# Substitutions in an antibody Fv directed at a P-II family nitrogen regulator

Target, a P-II family nitrogen regulator from Eubacteriales: MKDTKYELLIVIANQGYSGLIMDAARSENAGGGTVIHAKGTGMERAEQFLGVSLAAEKEMVLIVIKREDKNRIMRAIMDQAGTASKARSVILSLPVTSTAGLRLLEDEEPEAGIEE

Starting Fv (chains numbered sequentially; H: marks heavy, L: light, and target residues have no prefix): VH: EVQLQESGPSLVKPSQTLSLTCSVTGDSRRAGGLSWIRKFPGNKLEYMGYISYKGSKLYHPSLKSRISITRDTSKNQHYLQLSSVTTEDTATYYCANFFLDYWGEGTLVTVSA VL: DIVLTQSPATLSVTPGDSVSLSCRASQSVENSLHWYQQKSHESPRLLIKYNIIRQSGIPSRFSGSGSGTDFTLSINSVETEDFGMYFCQQSQQQIKTFGGGTKLEIK

This is the structural model for those sequences.
Amino acid sequence: MKDTKYELLIVIANQGYSGLIMDAARSENAGGGTVIHAKGTGMERAEQFLGVSLAAEKEMVLIVIKREDKNRIMRAIMDQAGTASKARSVILSLPVTSTAGLRLLEDEEPEAGIEE
Amino acid sequence: EVQLQESGPSLVKPSQTLSLTCSVTGDSRRAGGLSWIRKFPGNKLEYMGYISYKGSKLYHPSLKSRISITRDTSKNQHYLQLSSVTTEDTATYYCANFFLDYWGEGTLVTVSA
Amino acid sequence: DIVLTQSPATLSVTPGDSVSLSCRASQSVENSLHWYQQKSHESPRLLIKYNIIRQSGIPSRFSGSGSGTDFTLSINSVETEDFGMYFCQQSQQQIKTFGGGTKLEIK
Repeated sequence: MKDTKYELLIVIANQGYSGLIMDAARSENAGGGTVIHAKGTGMERAEQFLGVSLAAEKEMVLIVIKREDKNRIMRAIMDQAGTASKARSVILSLPVTSTAGLRLLEDEEPEAGIEE
Repeated sequence: EVQLQESGPSLVKPSQTLSLTCSVTGDSRRAGGLSWIRKFPGNKLEYMGYISYKGSKLYHPSLKSRISITRDTSKNQHYLQLSSVTTEDTATYYCANFFLDYWGEGTLVTVSA
Repeated sequence: DIVLTQSPATLSVTPGDSVSLSCRASQSVENSLHWYQQKSHESPRLLIKYNIIRQSGIPSRFSGSGSGTDFTLSINSVETEDFGMYFCQQSQQQIKTFGGGTKLEIK
């Protein structure tokens, strides 16, 4: 078994923008996510030249999504919180090869649908 | 740019079903899902519910037994039905996008005998 | 539901005054607090999203501050077109809620 129908999105953004990121994802049918407080590193050389601290408080937002929704969700996040915004989000996606304890909206009985 | 326009009867009798249509025009690729909001006399705003791009629905718990939000993607229309109305359902009804940054003009619905 | 309490209910000012409108949440909404203006016979207009992000076309005299449970909308040097109702709204929960509003009126 090499993969499920899920992807893990890892969104790294400036602190304070996880609400915007999650709303962008939810607008394209994502469920919930987990926010991890983080600190950016690797700015040491620029900090030495500028004489100031460039270490930035970051947030890492982990969102398990259905692979079929990946492109829409990634686009929504980048439209709202992308590199041109103050959030400066970077997104990585990884395939989810197996799960345990995962519940998404579709793991419950779907509503009797008038669409699909 | 997306444009939203509510339509439907302006007068509904108690115990009947309130039915409204939201027509979506403009850049429909960006329309996404749709929210319904109402504003009561006295300026109280209430978020009624949402239907996503994929048809998933979210309803305010106080309305869940009476509300139905549906859509017709071929017509770019969304529909609100609120059953068993009373005079307390008199309000201006708006449709808006998920982020609530694009709103329709609103339509006043009066519930009276 | 998260209850948003706005104060004052009415704020009477002269054009040119600077004002602050308060919104208090019953539990933390982190930064997911938004401000709207609504003039008579118009739809609500989003001014500021996520507490500090001013929408395109909104004058720089509008700004948001605060976090968690206590939020402030500031209007520096009120202009005549600024009179109307102001609402806060939270999106921390999927079911959005609005504050009761502050009416900004000419003195």

All structures and effects were computed rather than measured, by comparing predicted interfaces.

## Step 1: H:F98H, L:I52D and L:Q55E

Against the target, this form was predicted to perform better than the starting design, and it became the parent sequence. H:Phe98 had rested against target Asp23, Arg26 and Ser27. Histidine kept that packing and added hydrogen bonds to the side chain and backbone of Asp23, as a polar ring can. L:Ile52 had only grazed Tyr17, whereas aspartate formed a salt bridge with Lys86. Position L:55 made no steady contact in either form.

The pose shifted, with hydrogen bonds gained at Arg72 and Ser18 and lost from L:Lys49 to Gln80 and L:Tyr50 to Asp23. The new polar pairings plausibly helped, although no substitution was isolated.

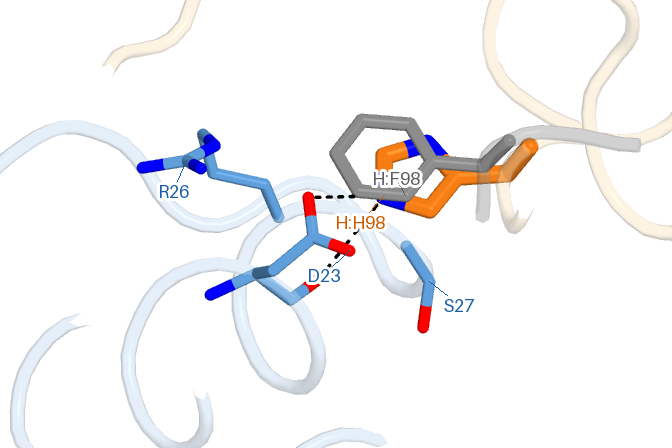
H:F98H beside target Asp23, Arg26 and Ser27, with the old side chain gray, the new one orange and target residues blue. The close-ups each come from a single predicted structure, whose polar contacts are dashed; some don't hold up in repeat predictions, and the text doesn't count them.

## Step 2: L:Q94D and L:K96N

With these substitutions, the target was expected to be held far more weakly, and the parent sequence was kept. L:Gln94 had lain against Arg26, and L:Lys96 had formed a salt bridge with Asp23. The variant could not be placed reliably. Removing the positive partner of Asp23 while adding an acid nearby may have been costly.

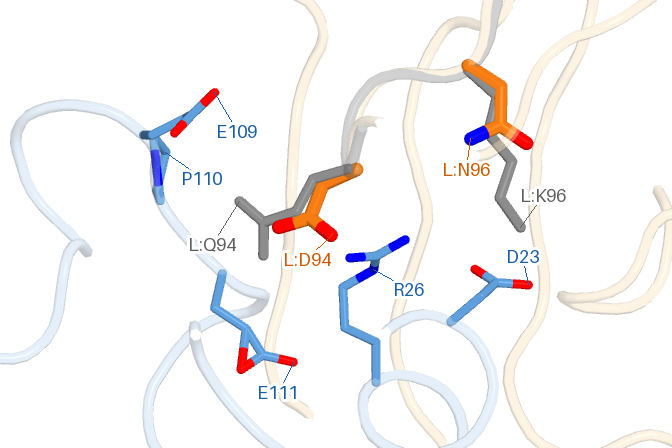
L:Q94D and L:K96N overlaid on the parent pose, near target Asp23, Arg26 and Glu109.

## Step 3: H:Y53S and H:S56G

The variant was predicted to bind better and became the parent sequence. H:Tyr53 had leaned on Glu28 and Arg72, hydrogen-bonding to the latter. Serine instead bonded to Glu28 and the Ser27 backbone, including a link between the two main chains. H:Gly56 used its backbone to preserve the hydrogen bond that serine had made to Asn29.

As the pose shifted, H:Ser52 settled against Asn29 and L:Ser91 lost a backbone bond to Arg26. The smaller residues probably let CDR-H2 approach the target's main chain more closely.

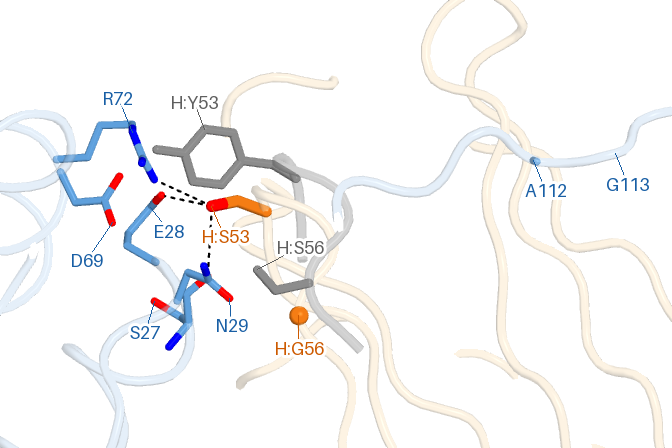
H:Y53S and H:S56G with target Ser27, Glu28, Asn29 and Arg72.

## Step 4: L:S32L and L:Q92R

This pair was computed to be strongly affinity-reducing and was not retained. L:Ser32 had made glancing contact with Gly19 and Leu20, and L:Gln92 with Ser18, Gly19 and Arg26. No dependable pose emerged. Slight contact need not imply spare room: leucine may have crowded the helix, or arginine may have been repelled by Arg26.

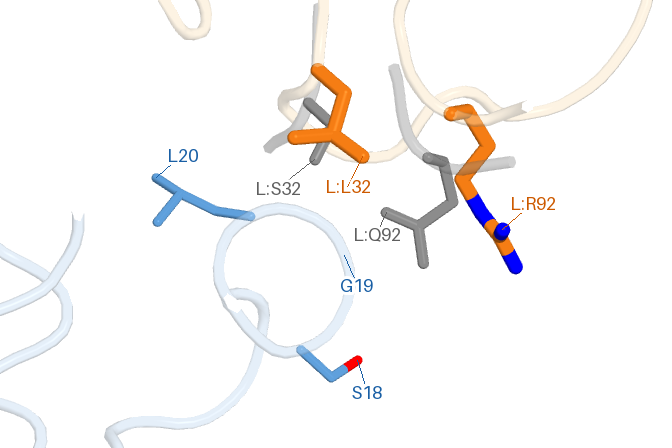
L:S32L and L:Q92R near target Ser18, Gly19 and Leu20.

## Step 5: H:G32L, H:S53M and L:D52Y

This form was predicted to perform far worse than the parent sequence, which stayed in place. Its position on the target was uncertain. Methionine lacked the hydroxyl of H:Ser53, which had bonded to Ser27 and Glu28, and leucine added bulk where H:Gly32 skimmed the same residues. Tyrosine could not reproduce the salt bridge from L:Asp52 to Lys86. Any of these could have contributed.

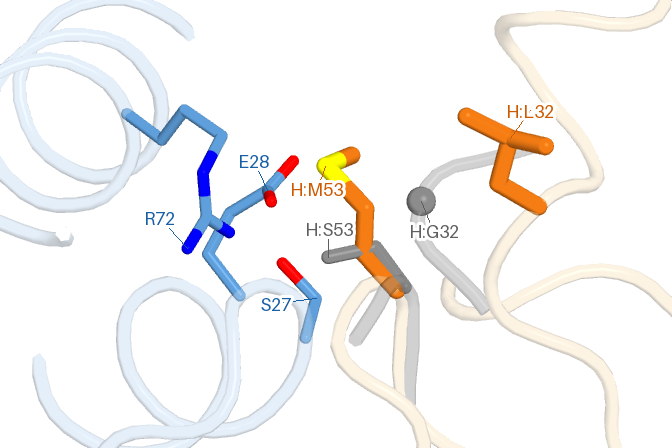
H:S53M and H:G32L overlaid on the parent pose, near target Ser27, Glu28 and Arg72.

## Step 6: H:F99I, L:N31T and L:Q92P

The modelled hold on the target became far weaker, and the set was dropped. H:Phe99 had covered Ala24, Ser27 and Gln80; L:Asn31 had bonded to the Gly16 backbone and lain against Tyr17; L:Gln92 had been marginal. No credible arrangement was found. Branched isoleucine may have matched the surface less well than a flat ring, and proline may have distorted CDR-L3.

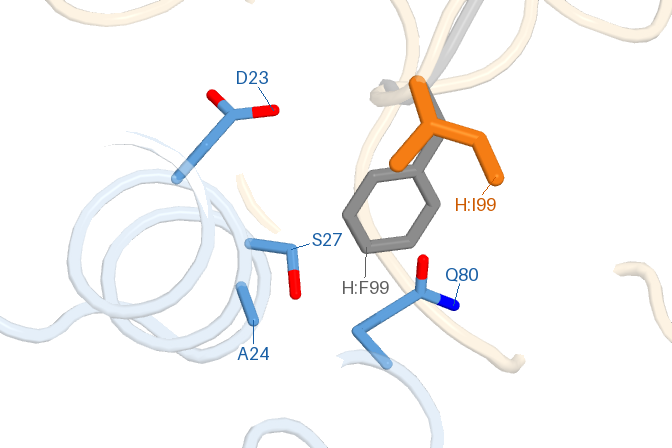
H:F99I overlaid on the parent pose, with target Asp23, Ala24, Ser27 and Gln80.

## Step 7: H:Y50F, L:S91E and L:K96Y

The variant was predicted to bind far worse, leaving the parent sequence unchanged. H:Tyr50 had just reached Arg26, and L:Ser91 had brushed Gly19, Asp23 and Arg26. The new contacts could not be resolved, but charge offered an explanation: the substitutions put an acid near Asp23 while removing its salt-bridge partner, L:Lys96.

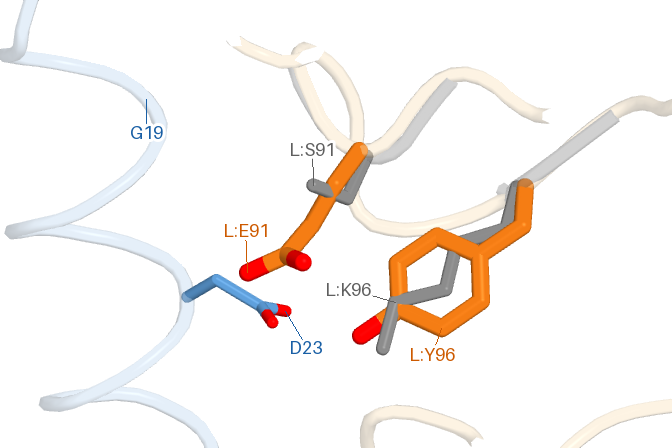
L:S91E and L:K96Y overlaid on the parent pose, near target Gly19 and Asp23.

## Step 8: L:N31L and L:I53V

The prediction classed this pair as affinity-enhancing, and it entered the parent sequence. Leucine gave up the hydrogen bonds of L:Asn31 to the Gly16 backbone and nestled against both Gly16 and Tyr17. L:Val53 met Lys86, whereas isoleucine had made no steady contact. Neighboring L:Glu30 lost its bonds to the backbones of Ser18 and Gly19. Nonpolar contact, from either substitution or both, apparently outweighed the lost hydrogen bonds.

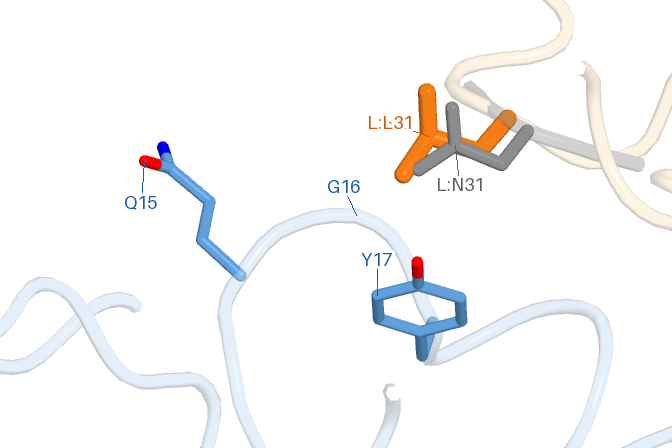
L:N31L beside target Gln15, Gly16 and Tyr17.

## Step 9: H:F99E and L:S32G

This form was computed to perform far worse than the parent sequence and was discarded. It had no well-defined pose. Glutamate replaced the ring over Ala24, Ser27 and Gln80 with a negative charge close to Asp23, a probable mismatch. The effect of trimming L:Ser32, at the edge of Gly19 and Leu20, could not be separated from this.

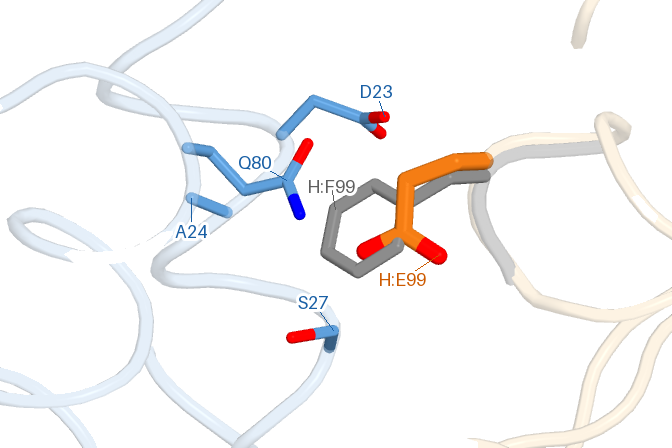
H:F99E overlaid on the parent pose, near target Asp23, Ala24, Ser27 and Gln80.

## Step 10: H:G56S, H:D101K and L:Q94R

With these substitutions, the target was expected to be held more weakly, so the parent sequence stood. The restored H:Ser56 still hydrogen-bonded to Asn29, but H:Ser52 lost its packing there. Position H:101 had no steady contact before or after. L:Arg94 kept glutamine's contact with Arg26 and added a salt bridge to Glu108, at the price of bringing like charges together. Repulsion from Arg26 or a looser fit at Asn29 may have outweighed the bridge.

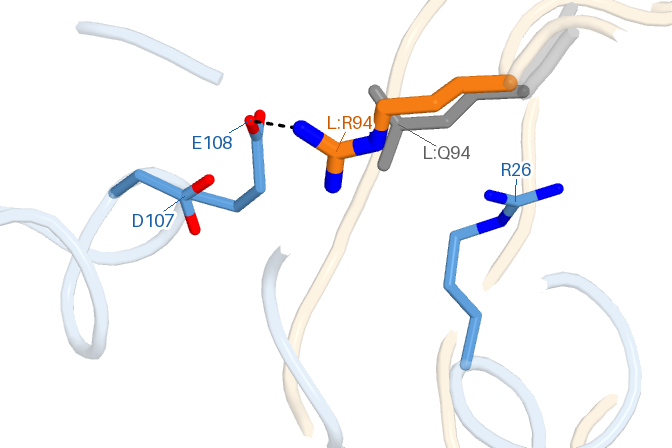
L:Q94R with target Arg26, Asp107 and Glu108.

## Step 11: H:S53D, L:Y50S and L:D52E

The variant was predicted to bind far worse and was set aside. It could not be positioned with confidence. Aspartate put a negative charge where H:Ser53 had bonded to acidic Glu28, and serine removed the L:Tyr50 ring from Leu20. Both were plausible liabilities. Glutamate preserved the charge of L:Asp52 opposite Lys86, though with a longer reach.

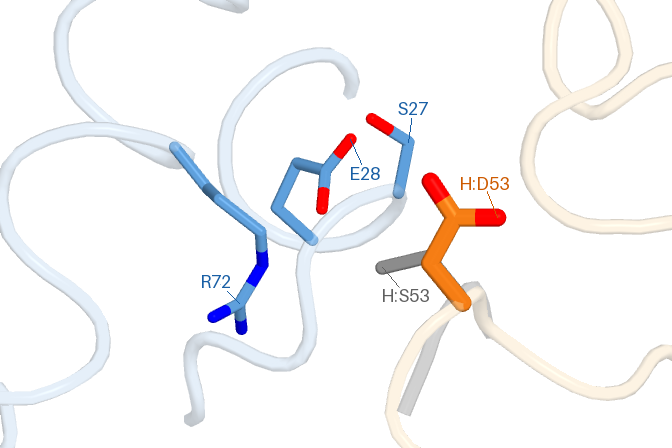
H:S53D overlaid on the parent pose, near target Ser27, Glu28 and Arg72.

## Step 12: H:G33H, L:E30L and L:L31E

In the calculation these substitutions were strongly affinity-reducing, and none was kept. H:Gly33 had skimmed Ser27. L:Glu30 had touched Gly16 and bonded to Ser18, despite lying near Glu59, while L:Leu31 had covered Gly16 and Tyr17. The binding geometry was left undetermined. Swapping the acid and leucine may have spoiled both polar and nonpolar matches, and histidine may have lacked room.

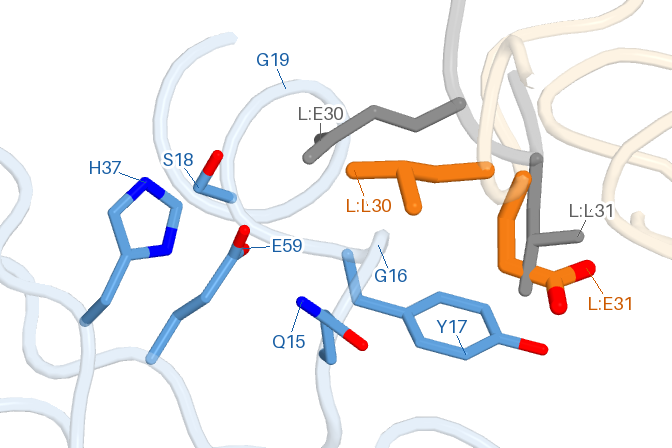
L:E30L and L:L31E near target Gly16, Tyr17, Ser18 and Glu59.

## Step 13: L:L31W, L:S91R and L:Q94K

Predicted performance fell far below that of the parent sequence, which was retained. No trustworthy pose was obtained. Tryptophan may have been too large for leucine's place at Gly16 and Tyr17. L:Ser91 and L:Gln94 had both bordered Arg26, so making them basic risked repulsion, even with Asp23 nearby.

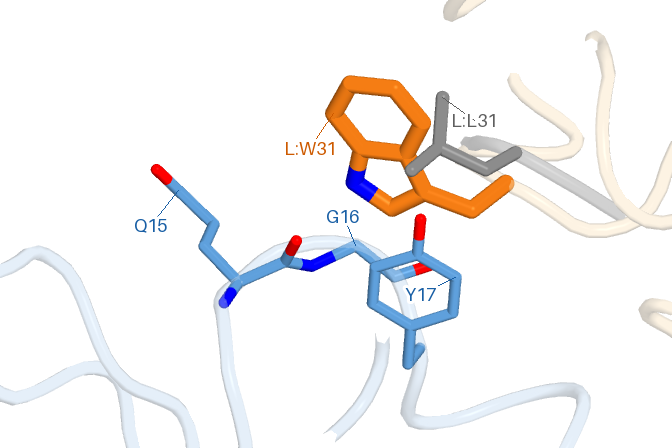
L:L31W overlaid on the parent pose, beside target Gln15, Gly16 and Tyr17.

## Step 14: H:G56H, H:K57N and H:H98Y

The target was expected to be held far more weakly, and the set was rejected. H:Tyr98 still hydrogen-bonded to Asp23 and touched Ser27, but lacked histidine's bond to the Asp23 backbone and its packing against Arg26. H:His56 bonded to and rested on Asn29, while H:Asn57 lost lysine's faint contact with Gly113.

Although H:Tyr50 gained a bond to the Ser27 backbone, H:Ser53 lost its main-chain link there and H:Ser52 its packing against Asn29. The larger rings probably disturbed a close fit.

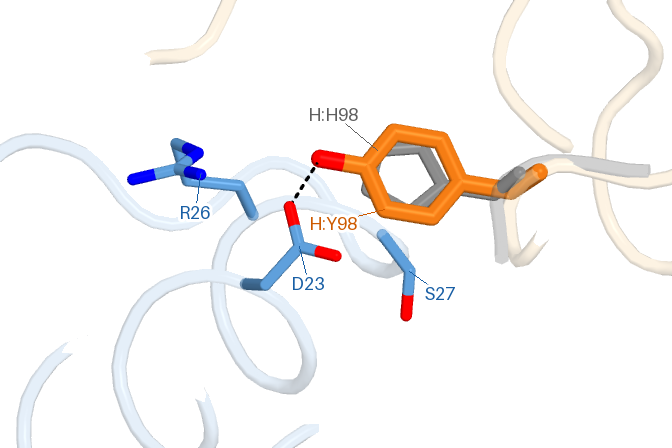
H:H98Y with target Asp23, Arg26 and Ser27.

## Step 15: H:F99L, L:L31F and L:S32N

The variant was predicted to bind far worse and was not carried forward. Its placement was unreliable. Leucine replaced the ring over Ala24, Ser27 and Gln80, phenylalanine introduced one at Gly16 and Tyr17, and asparagine added bulk beside Gly19 and Leu20. Positions H:99 and L:31 stayed hydrophobic, which suggested that shape or crowding mattered.

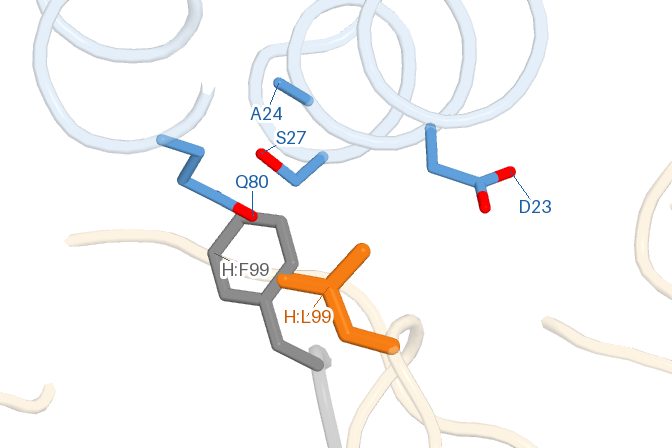
H:F99L with target Asp23, Ala24, Ser27 and Gln80.

## Step 16: H:K54R and L:K96R

This pair was computed to be affinity-reducing, and the parent sequence kept both lysines. H:Arg54, like lysine, lay against Asn29 and the similarly charged Arg72, and it added a salt bridge to Asp69. L:Arg96 maintained the bridge to Asp23. These contacts did not explain the decline.

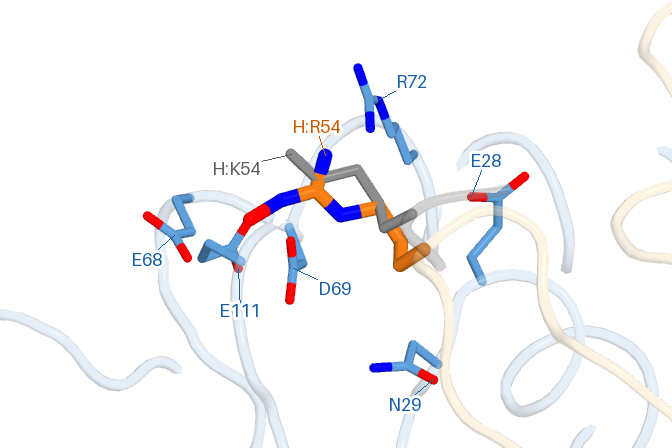
H:K54R near target Asn29, Glu68, Asp69 and Arg72.

## Step 17: H:G33P and H:F99Y

This form was predicted to perform far worse than the parent sequence and was abandoned. No convincing pose was found. Proline may have strained CDR-H1 where glycine had passed close to Ser27. Alternatively, tyrosine's hydroxyl may have fitted poorly where phenylalanine had met Ala24, Ser27 and Gln80.

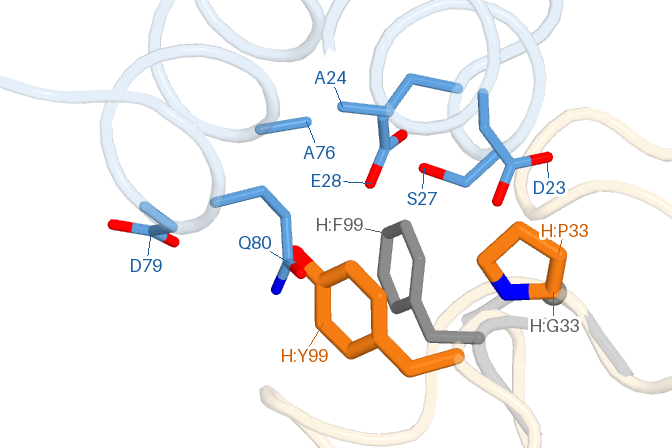
H:F99Y and H:G33P overlaid on the parent pose, near target Ala24, Ser27, Glu28 and Gln80.

## Step 18: H:R30K and H:K54R

The target was expected to be held about equally tightly, and the parent sequence remained. Neither residue at H:30 made steady contact. H:Arg54 kept lysine's contacts with Asn29 and Arg72 and formed salt bridges to Glu68 and Asp69, without evident benefit, perhaps because exposed charges are already well hydrated. This hinted, without proof, that L:K96R had caused the decline in step 16.

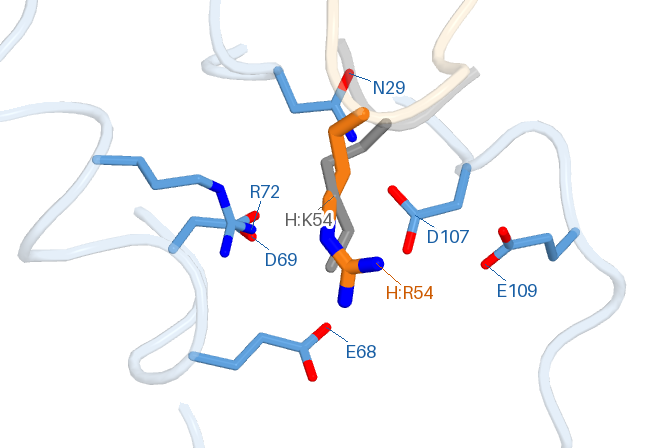
H:K54R with target Asn29, Glu68, Asp69 and Arg72.

## The final design and what the target favored

The best design was the parent sequence from step 8, carrying H:Y53S, H:S56G, H:F98H, L:N31L, L:I52D, L:I53V and L:Q55E. It was predicted to bind far better than the starting Fv, with moderate confidence in the modelled interface.

Final sequence: VH: EVQLQESGPSLVKPSQTLSLTCSVTGDSRRAGGLSWIRKFPGNKLEYMGYISSKGGKLYHPSLKSRISITRDTSKNQHYLQLSSVTTEDTATYYCANHFLDYWGEGTLVTVSA VL: DIVLTQSPATLSVTPGDSVSLSCRASQSVELSLHWYQQKSHESPRLLIKYNDVRESGIPSRFSGSGSGTDFTLSINSVETEDFGMYFCQQSQQQIKTFGGGTKLEIK

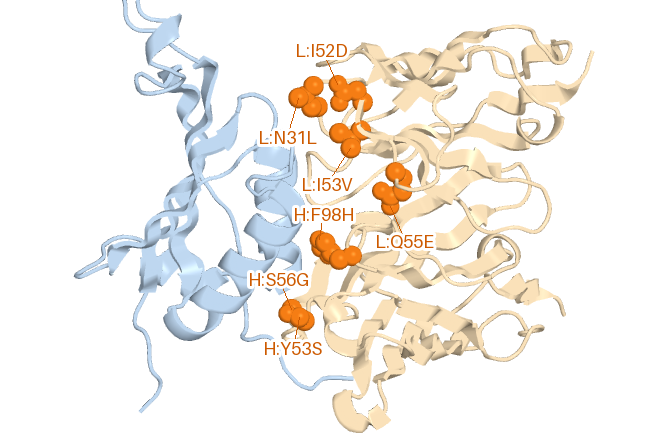
The whole final complex, with the target pale blue, the binder pale orange and side chains that differ from the start as orange spheres.

Because substitutions always came in groups, the preferences at single positions remained inferences. Along the target helix from Ser18 to Glu28, the predictions favored histidine at H:98 and lysine at L:96 as partners for Asp23, phenylalanine at H:99 over Ala24, Ser27 and Gln80, neutral glutamine at L:94 beside Arg26, and tyrosine at L:50 against Leu20.

At Ser27 to Asn29, they favored a compact CDR-H2, with serine at H:52 and H:53 and glycine at H:56 supplying side-chain and backbone hydrogen bonds. On the other flank, they favored leucine at L:31 against Gly16 and Tyr17, glutamate at L:30 bonding to Ser18, and aspartate at L:52 with valine at L:53 beside Lys86.

The predictions argued against replacing H:Phe99 or L:Lys96, adding acids near Asp23 or Glu28, adding bases near Arg26, and enlarging the small residues at H:32, H:33, H:53, H:56, L:32 and L:91. Extra salt bridges to Glu68, Asp69 or Glu108 came with no predicted gain.